Tuning an antibody Fv against a bacterial ribosomal subunit interface protein

The starting design was an antibody Fv that sat across two helices and the adjoining loops of its target, a bacterial ribosomal subunit interface protein. All structures and changes in binding described here were computed, and none was measured.

Target: MRTNIKATGVELTAALKAYVDDKMSMLDKFVGGYEDVYADVEIGKRTKHHKTGDWFFAEANLYLSGRAARQVNEEADLYAAIDKMKDGLAALVRNREKRKNTLFRRGARRIKNFFRPGD

Starting design: VH: QVQLVQSGAEVKKPGASVKVSCRASGYTITNTLISWVRQAPGQGLEWMGWILGGRDFPDYSQKLQGRVTMTTDTSTNTVYMELRTLQSDDTAVYYCAREPLPITEDYEGGAFDVWGQGTTVTVSS VL: DVVMTQSPLSLPVTLGQPASISCRSSQSLLLNGENYYLNWFQQGPGQSPRRLIYKASNRASGVPDRFSGSGSGTDFTLKISRVEAEDVGVYYCMQDVTTPYTFGGGTKVEIK

Modelled complex:
Amino acid sequence: MRTNIKATGVELTAALKAYVDDKMSMLDKFVGGYEDVYADVEIGKRTKHHKTGDWFFAEANLYLSGRAARQVNEEADLYAAIDKMKDGLAALVRNREKRKNTLFRRGARRIKNFFRPGD
Amino acid sequence: QVQLVQSGAEVKKPGASVKVSCRASGYTITNTLISWVRQAPGQGLEWMGWILGGRDFPDYSQKLQGRVTMTTDTSTNTVYMELRTLQSDDTAVYYCAREPLPITEDYEGGAFDVWGQGTTVTVSS
Amino acid sequence: DVVMTQSPLSLPVTLGQPASISCRSSQSLLLNGENYYLNWFQQGPGQSPRRLIYKASNRASGVPDRFSGSGSGTDFTLKISRVEAEDVGVYYCMQDVTTPYTFGGGTKVEIK
């Protein structure tokens, strides 16, 4: 899928971009029933961190036919954060029949998340 | 001191395989990229692919796809490159080279800040 | 694949004189609107390559200040302000903006 990537507190190298694109491409098999599929992904390092070392995050907004699913993961390892972000998105899309929380109401700072129940 | 130390020279016959090792010292290969680059006699440099230490994330040049496998062993801090179905035009010096990751404290940028000493592989009948 | 073209292929120089090597890419090496991902390496006779310049203009640690890189977009230059005997060898540019990483064909620097 088309993926727009932003990096914060780390340099977005060809290797990091390739890693995110690879992980997001693993979702392609779950989103084939939707139109206008794309994702906005932010990865990076927190500007403040605790004494135990650096803290990394991966955040995605996955857009499916004009509606969004959002996932955020924070880990001590950037690649682990990206992996878990992808797994969380996969769970949100795949479990639509058993997970009816496919919409968030639009709020001041929220993006509406929507999954349609499917077979 | 950061170093990459490669296994010794090899002589192979066409159709055989070769597995070259690259042992890192002075840093841990976990979550770092190691690329392999080769140089045929009197020729330029050719990127073969990379692998991310401790993760299943190889990327191979299309020319070598299907013949090359790169693996890591984080317990010995070592990367391996195996090239199968060797032919005479695979005769080259094989280098490992690291790419610093943008998530480390000492990151200055760029690729291939440290190179191995090279491993000569000769393929002859 | 990004094609990297170096010129000249052979560069005989006189000790103490300047030298200049050109590298051109088939597409922009700009990533994220910020940096040009172009590296320069030197390979002395019988040696492994060593990095001189990264991100077009940044000198690597331990590299003498007589080496400088410049350029943008698709056109890049490595300059040696005063060539020394140790500067002989083959110089390569390489892009690391996208895989496969690709090298220029090399420029052989020799003392005449």

Residues are numbered sequentially along each chain, rather than by an antibody scheme. VH Leu33, Trp50, Leu52 and Phe57 covered the target helix from Ala15 to Asp22. VH Arg55 formed salt bridges with target Asp77 and Asp83, while CDR-H3 reached target Val10, Phe56 and Leu78. VH Tyr107, VL Tyr37 and VL Lys55 surrounded target Glu11.

1. VH F57E/VL N35I was a far poorer predicted binder than the start. VH Phe57 had rested on target Ala18, Tyr19 and Asp22, whereas VL Asn35 had only grazed target Glu11. The mutant could not be placed reliably, perhaps because it put a negative charge beside Asp22, though the two mutations were not separated.

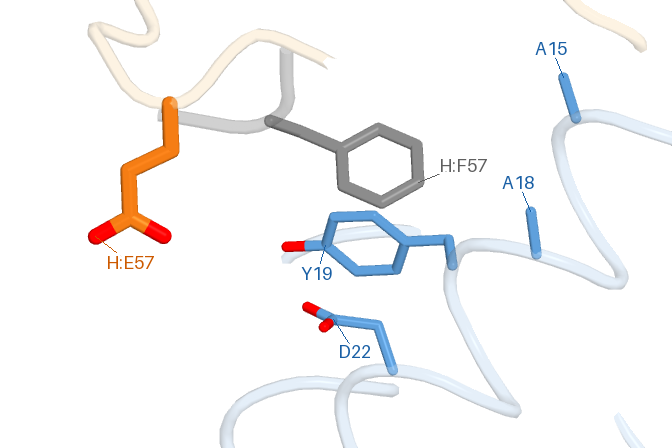
VH F57E laid onto the earlier pose, with the old side chain in gray, the new one in orange and target Ala15, Ala18, Tyr19 and Asp22 in blue. These views use one predicted model apiece and draw its polar contacts as dashes; the description keeps to bonds found in a majority of the models.

2. VH R55L/VL L31M gave a much poorer predicted binder, with no dependable pose. VL Leu31 had touched target Thr13, and VH Arg55 had lain on target Tyr79 while pairing with Asp77 and Asp83. Leucine cannot form those salt bridges, which makes their loss a plausible cause.

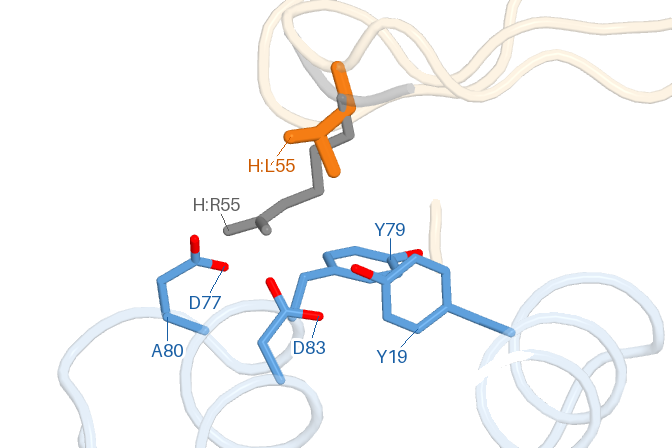
VH R55L laid onto the earlier pose, near target Asp77, Tyr79 and Asp83.

3. VH F57Y made the Fv a far poorer predicted binder. Adding just a hydroxyl to the ring that met target Ala18, Tyr19 and Asp22 left the placement uncertain. That surface may lack the room or the hydrogen-bond partner that a hydroxyl needs.

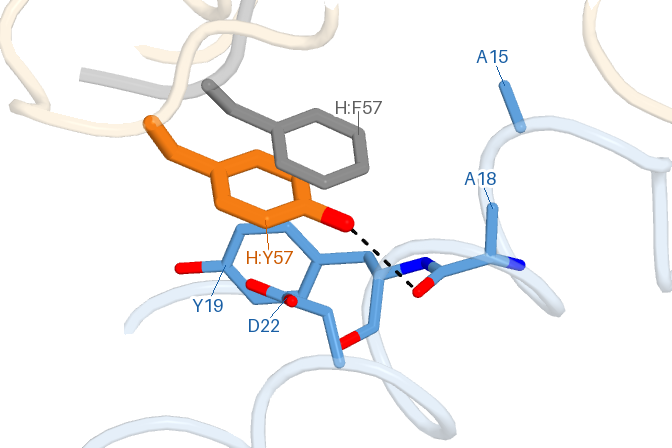
VH F57Y beside target Ala15, Ala18, Tyr19 and Asp22.

4. VL L31F/P100R was a better predicted binder and became the best design so far. Where leucine had met only target Thr13, the broader phenylalanine also covered Leu12, Ala14 and Lys17. VL Thr99 gained contact with target Ala14, although VL Asn32 lost its hydrogen bond and packing with target Leu12, and VH Tyr107 stopped packing against target Glu11. Neither residue at VL 100 touched the target steadily, so the ring was the likelier contributor, but it was not tested alone.

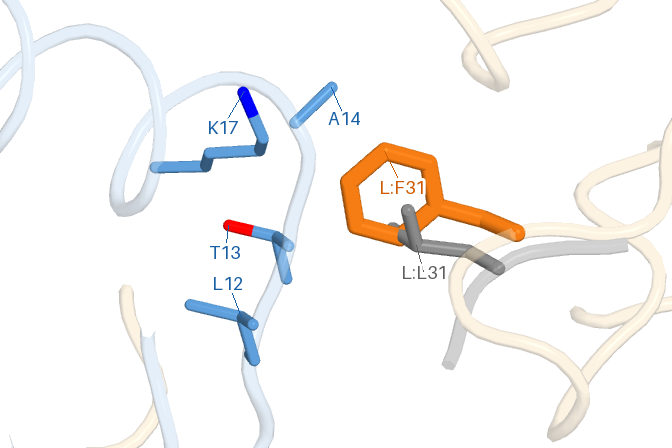
VL L31F with target Leu12, Thr13, Ala14 and Lys17.

5. VH F57L/Y107E with VL T98S was a much poorer predicted binder than mutant 4 and yielded no trustworthy pose. It removed the VH Phe57 ring from the helix and replaced a hydrogen-bond partner of target Glu11 with a like charge. Either could have hurt, while VL Thr98 had merely brushed target Ala14.

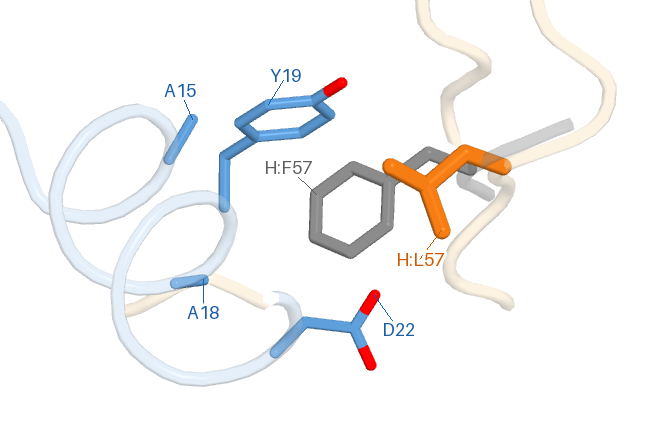
VH F57L laid onto the earlier pose, by target Ala18, Tyr19 and Asp22.

6. VH I103L left predicted binding about the same and was not kept. In mutant 4 the isoleucine lay against target Phe56, and leucine reached Val10 and Leu78 as well. VH Pro102 lost its packing with target Glu11, however, so gain and loss may have balanced.

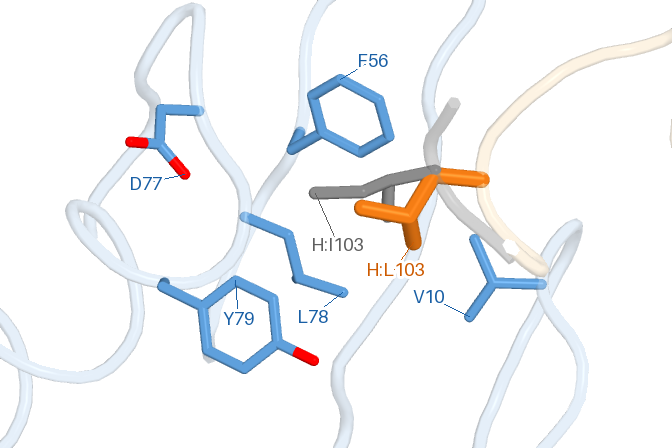
VH I103L among target Val10, Phe56 and Leu78.

7. Combining VH R55H/F57L with VL T98Q produced a far poorer predicted binder that could not be positioned with confidence. VH Arg55 had hydrogen-bonded to target Tyr19 and paired with Asp83, a role for which the shorter, mostly neutral histidine is poorly suited. The VH Phe57 ring disappeared too, so no single mutation could be blamed.

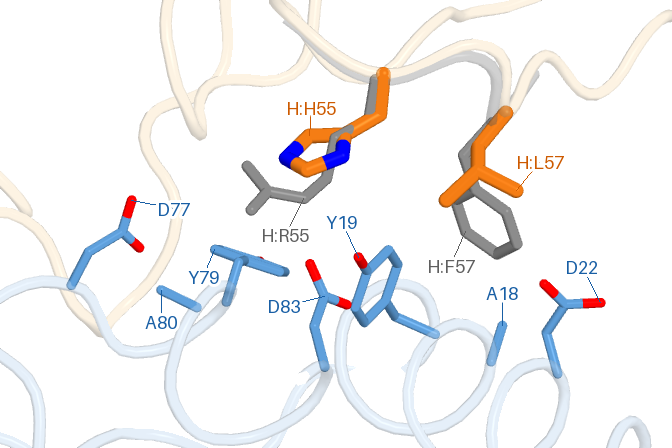
VH R55H/F57L laid onto the earlier pose, with target Tyr19, Asp22, Asp77, Tyr79 and Asp83.

8. VL T98S alone was a comparable predicted binder and was set aside. Serine, like threonine, only skimmed target Ala14, and VH Tyr107 regained its packing against target Glu11. This pointed toward the VH mutations as the trouble in mutant 5.

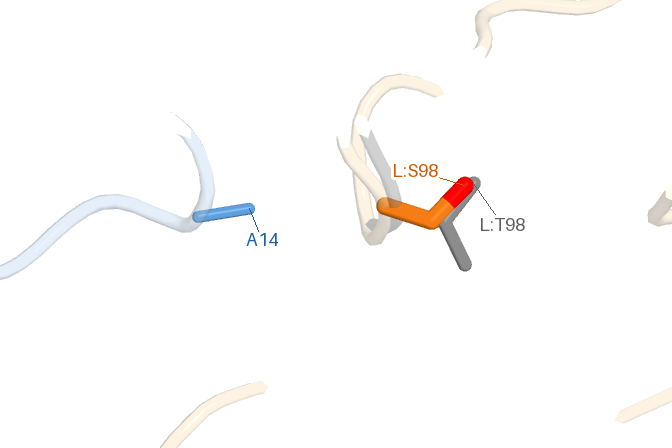
VL T98S next to target Ala14.

9. With VH P58A/I103L and VL N32D, the Fv was a much poorer predicted binder. VH Leu103 made the same contacts as when it was tolerated alone, and VH 58 had no lasting contact before or after. VL Asp32 lost asparagine's faint touch on target Leu12. These small changes did not explain so large a drop.

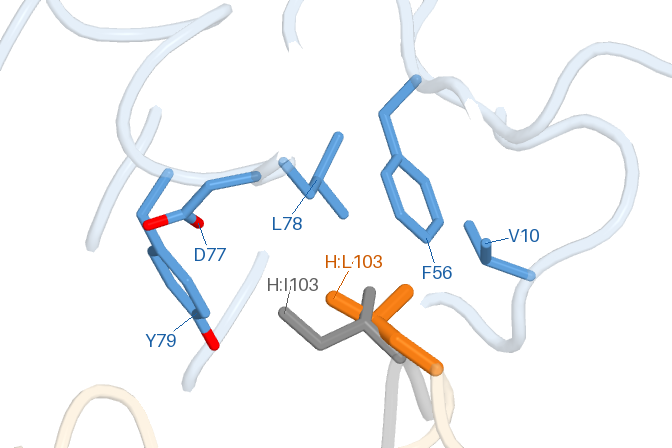
VH I103L with target Val10, Phe56, Asp77, Leu78 and Tyr79.

10. VH R55W/VL D96N was a poorer predicted binder. Tryptophan lay against target Tyr79 and Ala80 but gave up arginine's hydrogen bond to Tyr19 and salt bridge to Asp83. VL 96 stayed at the fringe of target Ala14, so the lost polar interactions were the more likely cause.

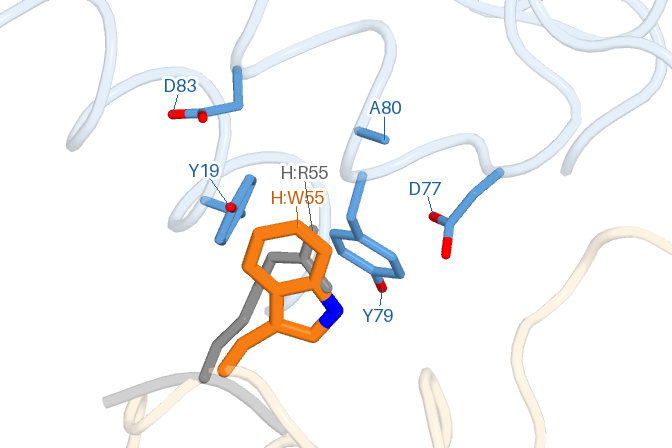
VH R55W near target Tyr19, Tyr79, Ala80 and Asp83.

11. VH N31R gave a better predicted binder, which replaced mutant 4 as the best design so far. Asparagine had hydrogen-bonded to target Asp77 and touched Tyr79, yet arginine held no steady contact. VH Tyr107 packed against target Glu11 again, but it had also done so in mutant 8 without benefit. The contacts left the gain unexplained, though longer-range attraction to nearby acidic residues was a possibility.

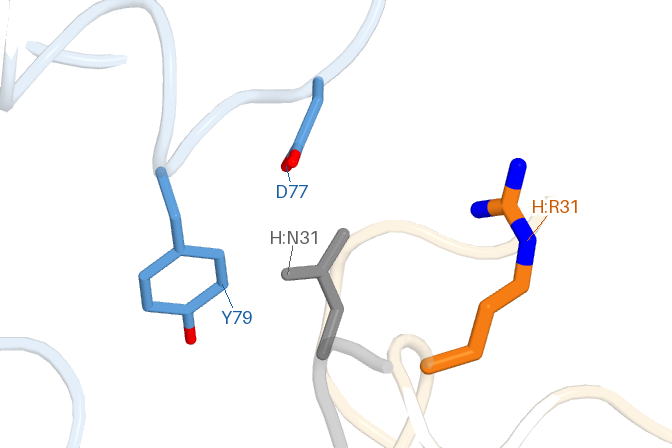
VH N31R beside target Asp77 and Tyr79.

12. VH L52S/VL N32F was a far poorer predicted binder than mutant 11, and no reliable pose emerged. VH Leu52 had nestled against target Tyr19 and Tyr79, packing that a small polar serine would struggle to replace. A bulky ring at VL 32, previously at the edge of target Leu12, may also have interfered.

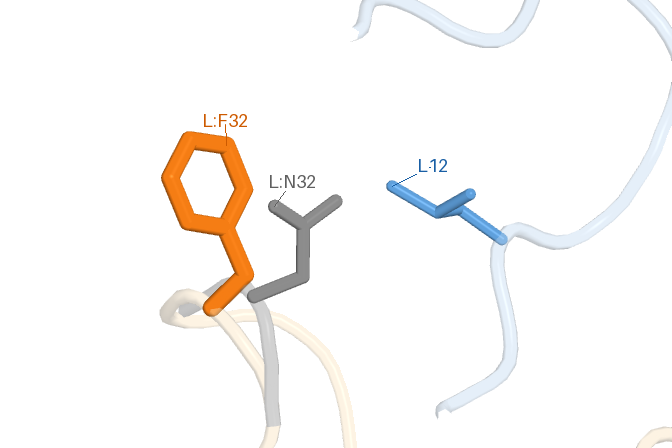
VL N32F laid onto the earlier pose, next to target Leu12.

13. On its own, VL N32D made a much poorer predicted binder. The Fv adopted a different pose, with the aspartate against target Ala90 and Ala91 instead of near Leu12. Asparagine may have supported the original arrangement more than its light contact suggested, and this mutation could have been enough to account for mutant 9.

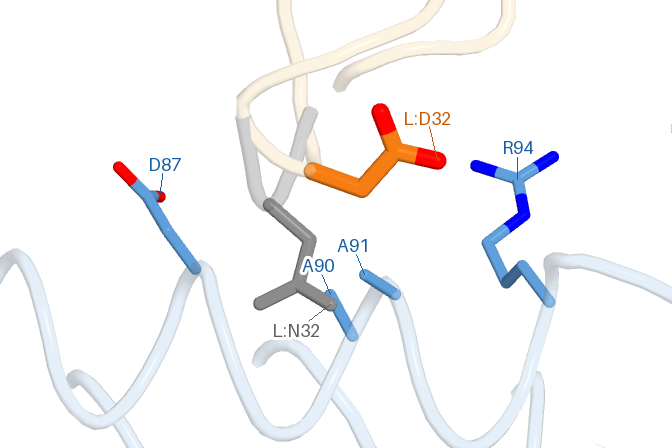
VL N32D with the earlier binder laid onto the mutant's pose, near target Asp87, Ala90, Ala91 and Arg94.

14. VH R31N/Y107G with VL Y37R was a better predicted binder and was carried forward as the best design so far. Both tyrosines had hydrogen-bonded to target Glu11 and packed against it. Now VL Arg37 formed a salt bridge with that acid, VH Gly107 made no steady contact, and the restored VH Asn31 touched target Asp77. VH Leu101 traded target Tyr79 for Phe56 and Leu78, and VH Leu33 regained target Ala15. The charge pair plausibly helped, and glycine may have let CDR-H3 resettle, but neither effect was isolated.

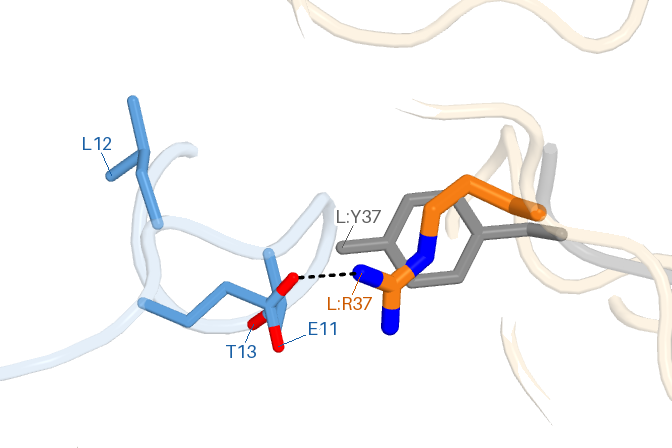
VL Y37R with target Glu11, Leu12 and Thr13.

15. VH I103E with VL D96W/T99M was a far poorer predicted binder than mutant 14. VH Ile103 had packed against target Lys45 and Phe56, whereas glutamate made only a backbone hydrogen bond with Lys45. VH Leu101 lost target Phe56 and Leu78, and VH Thr104 lost its backbone bond to target Gly9. VL Met99 added contact with target Ala18, and VL Trp96 hardly engaged. A charge on the hydrophobic patch may have loosened CDR-H3.

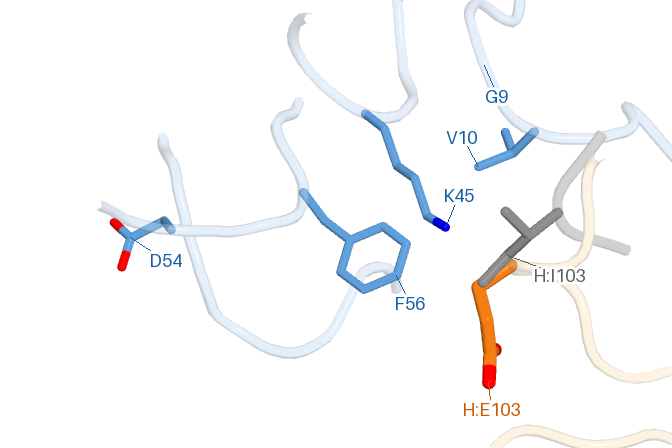
VH I103E among target Gly9, Val10, Lys45, Asp54 and Phe56.

16. VL N32L resulted in a much poorer predicted binder. Instead of grazing target Leu12, this position now lay on Val10 and Phe56, and VH Arg55 lost its packing with target Tyr19, suggesting that the Fv had shifted. Since aspartate also fared badly, the position seemed to need asparagine's neutral, polar amide.

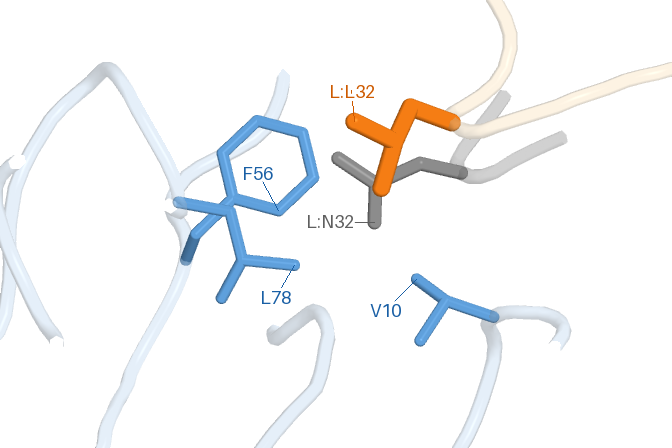
VL N32L with the earlier binder laid onto the mutant's pose, near target Val10, Phe56 and Leu78.

17. VH F57M/VL N35R came out as a poorer predicted binder. Methionine kept target Ala18 and Tyr19 but lost Asp22, while arginine turned a hydrogen bond with target Glu11 into a salt bridge. Losing the ring may have outweighed that bridge, or another positive charge may have crowded the site.

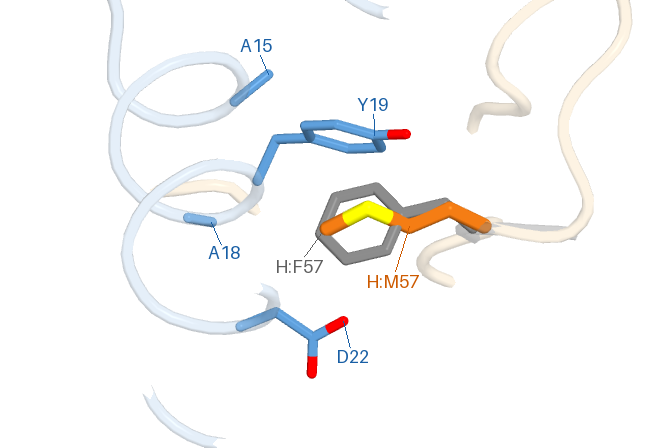
VH F57M beside target Ala15, Ala18, Tyr19 and Asp22.

The best design overall was mutant 14, a far better predicted binder than the start, with a confidently modelled interface. Because VH 31 had returned to asparagine, its net mutations were VH Y107G and VL L31F/Y37R/P100R.

Final design: VH: QVQLVQSGAEVKKPGASVKVSCRASGYTITNTLISWVRQAPGQGLEWMGWILGGRDFPDYSQKLQGRVTMTTDTSTNTVYMELRTLQSDDTAVYYCAREPLPITEDGEGGAFDVWGQGTTVTVSS VL: DVVMTQSPLSLPVTLGQPASISCRSSQSLLFNGENYRLNWFQQGPGQSPRRLIYKASNRASGVPDRFSGSGSGTDFTLKISRVEAEDVGVYYCMQDVTTRYTFGGGTKVEIK

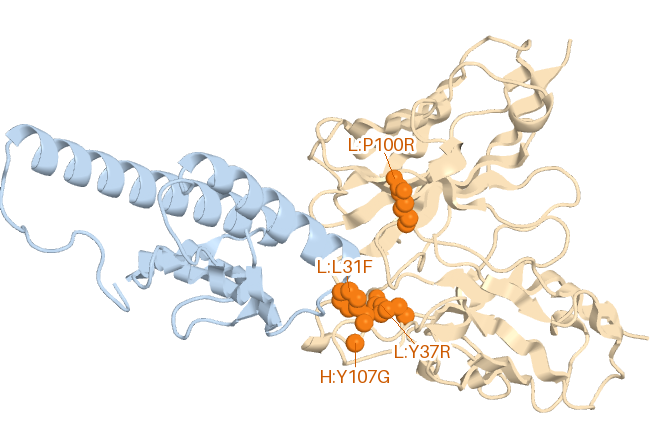
The final complex, with the target in pale blue, the Fv in pale orange and the side chains that differ from the start as orange spheres.

On the target's helices, the predictions favored keeping CDR-H2 intact: VH Phe57 against target Ala18, Tyr19 and Asp22, hydrophobic VH Leu52 against Tyr19 and Tyr79, and positive VH Arg55 at Asp77 and Asp83. The target patch around Val10, Phe56 and Leu78 suited aliphatic side chains at VH 101 and 103, beside backbone hydrogen bonds from CDR-H3 to target Gly9 and Glu11.

Along the target's loop, they favored an aromatic ring at VL 31 and positive or hydrogen-bonding partners for target Glu11, namely VL Arg37, Lys55 and Asn35, although the ring and the arginine each arrived with other mutations. They argued against replacing VH Phe57, even with tyrosine, and against an acid or a hydrophobic residue in place of VL Asn32. On the evidence of combined mutations, they also discouraged removing the charge at VH 55, shrinking VH 52 to serine or putting an acid at VH 103.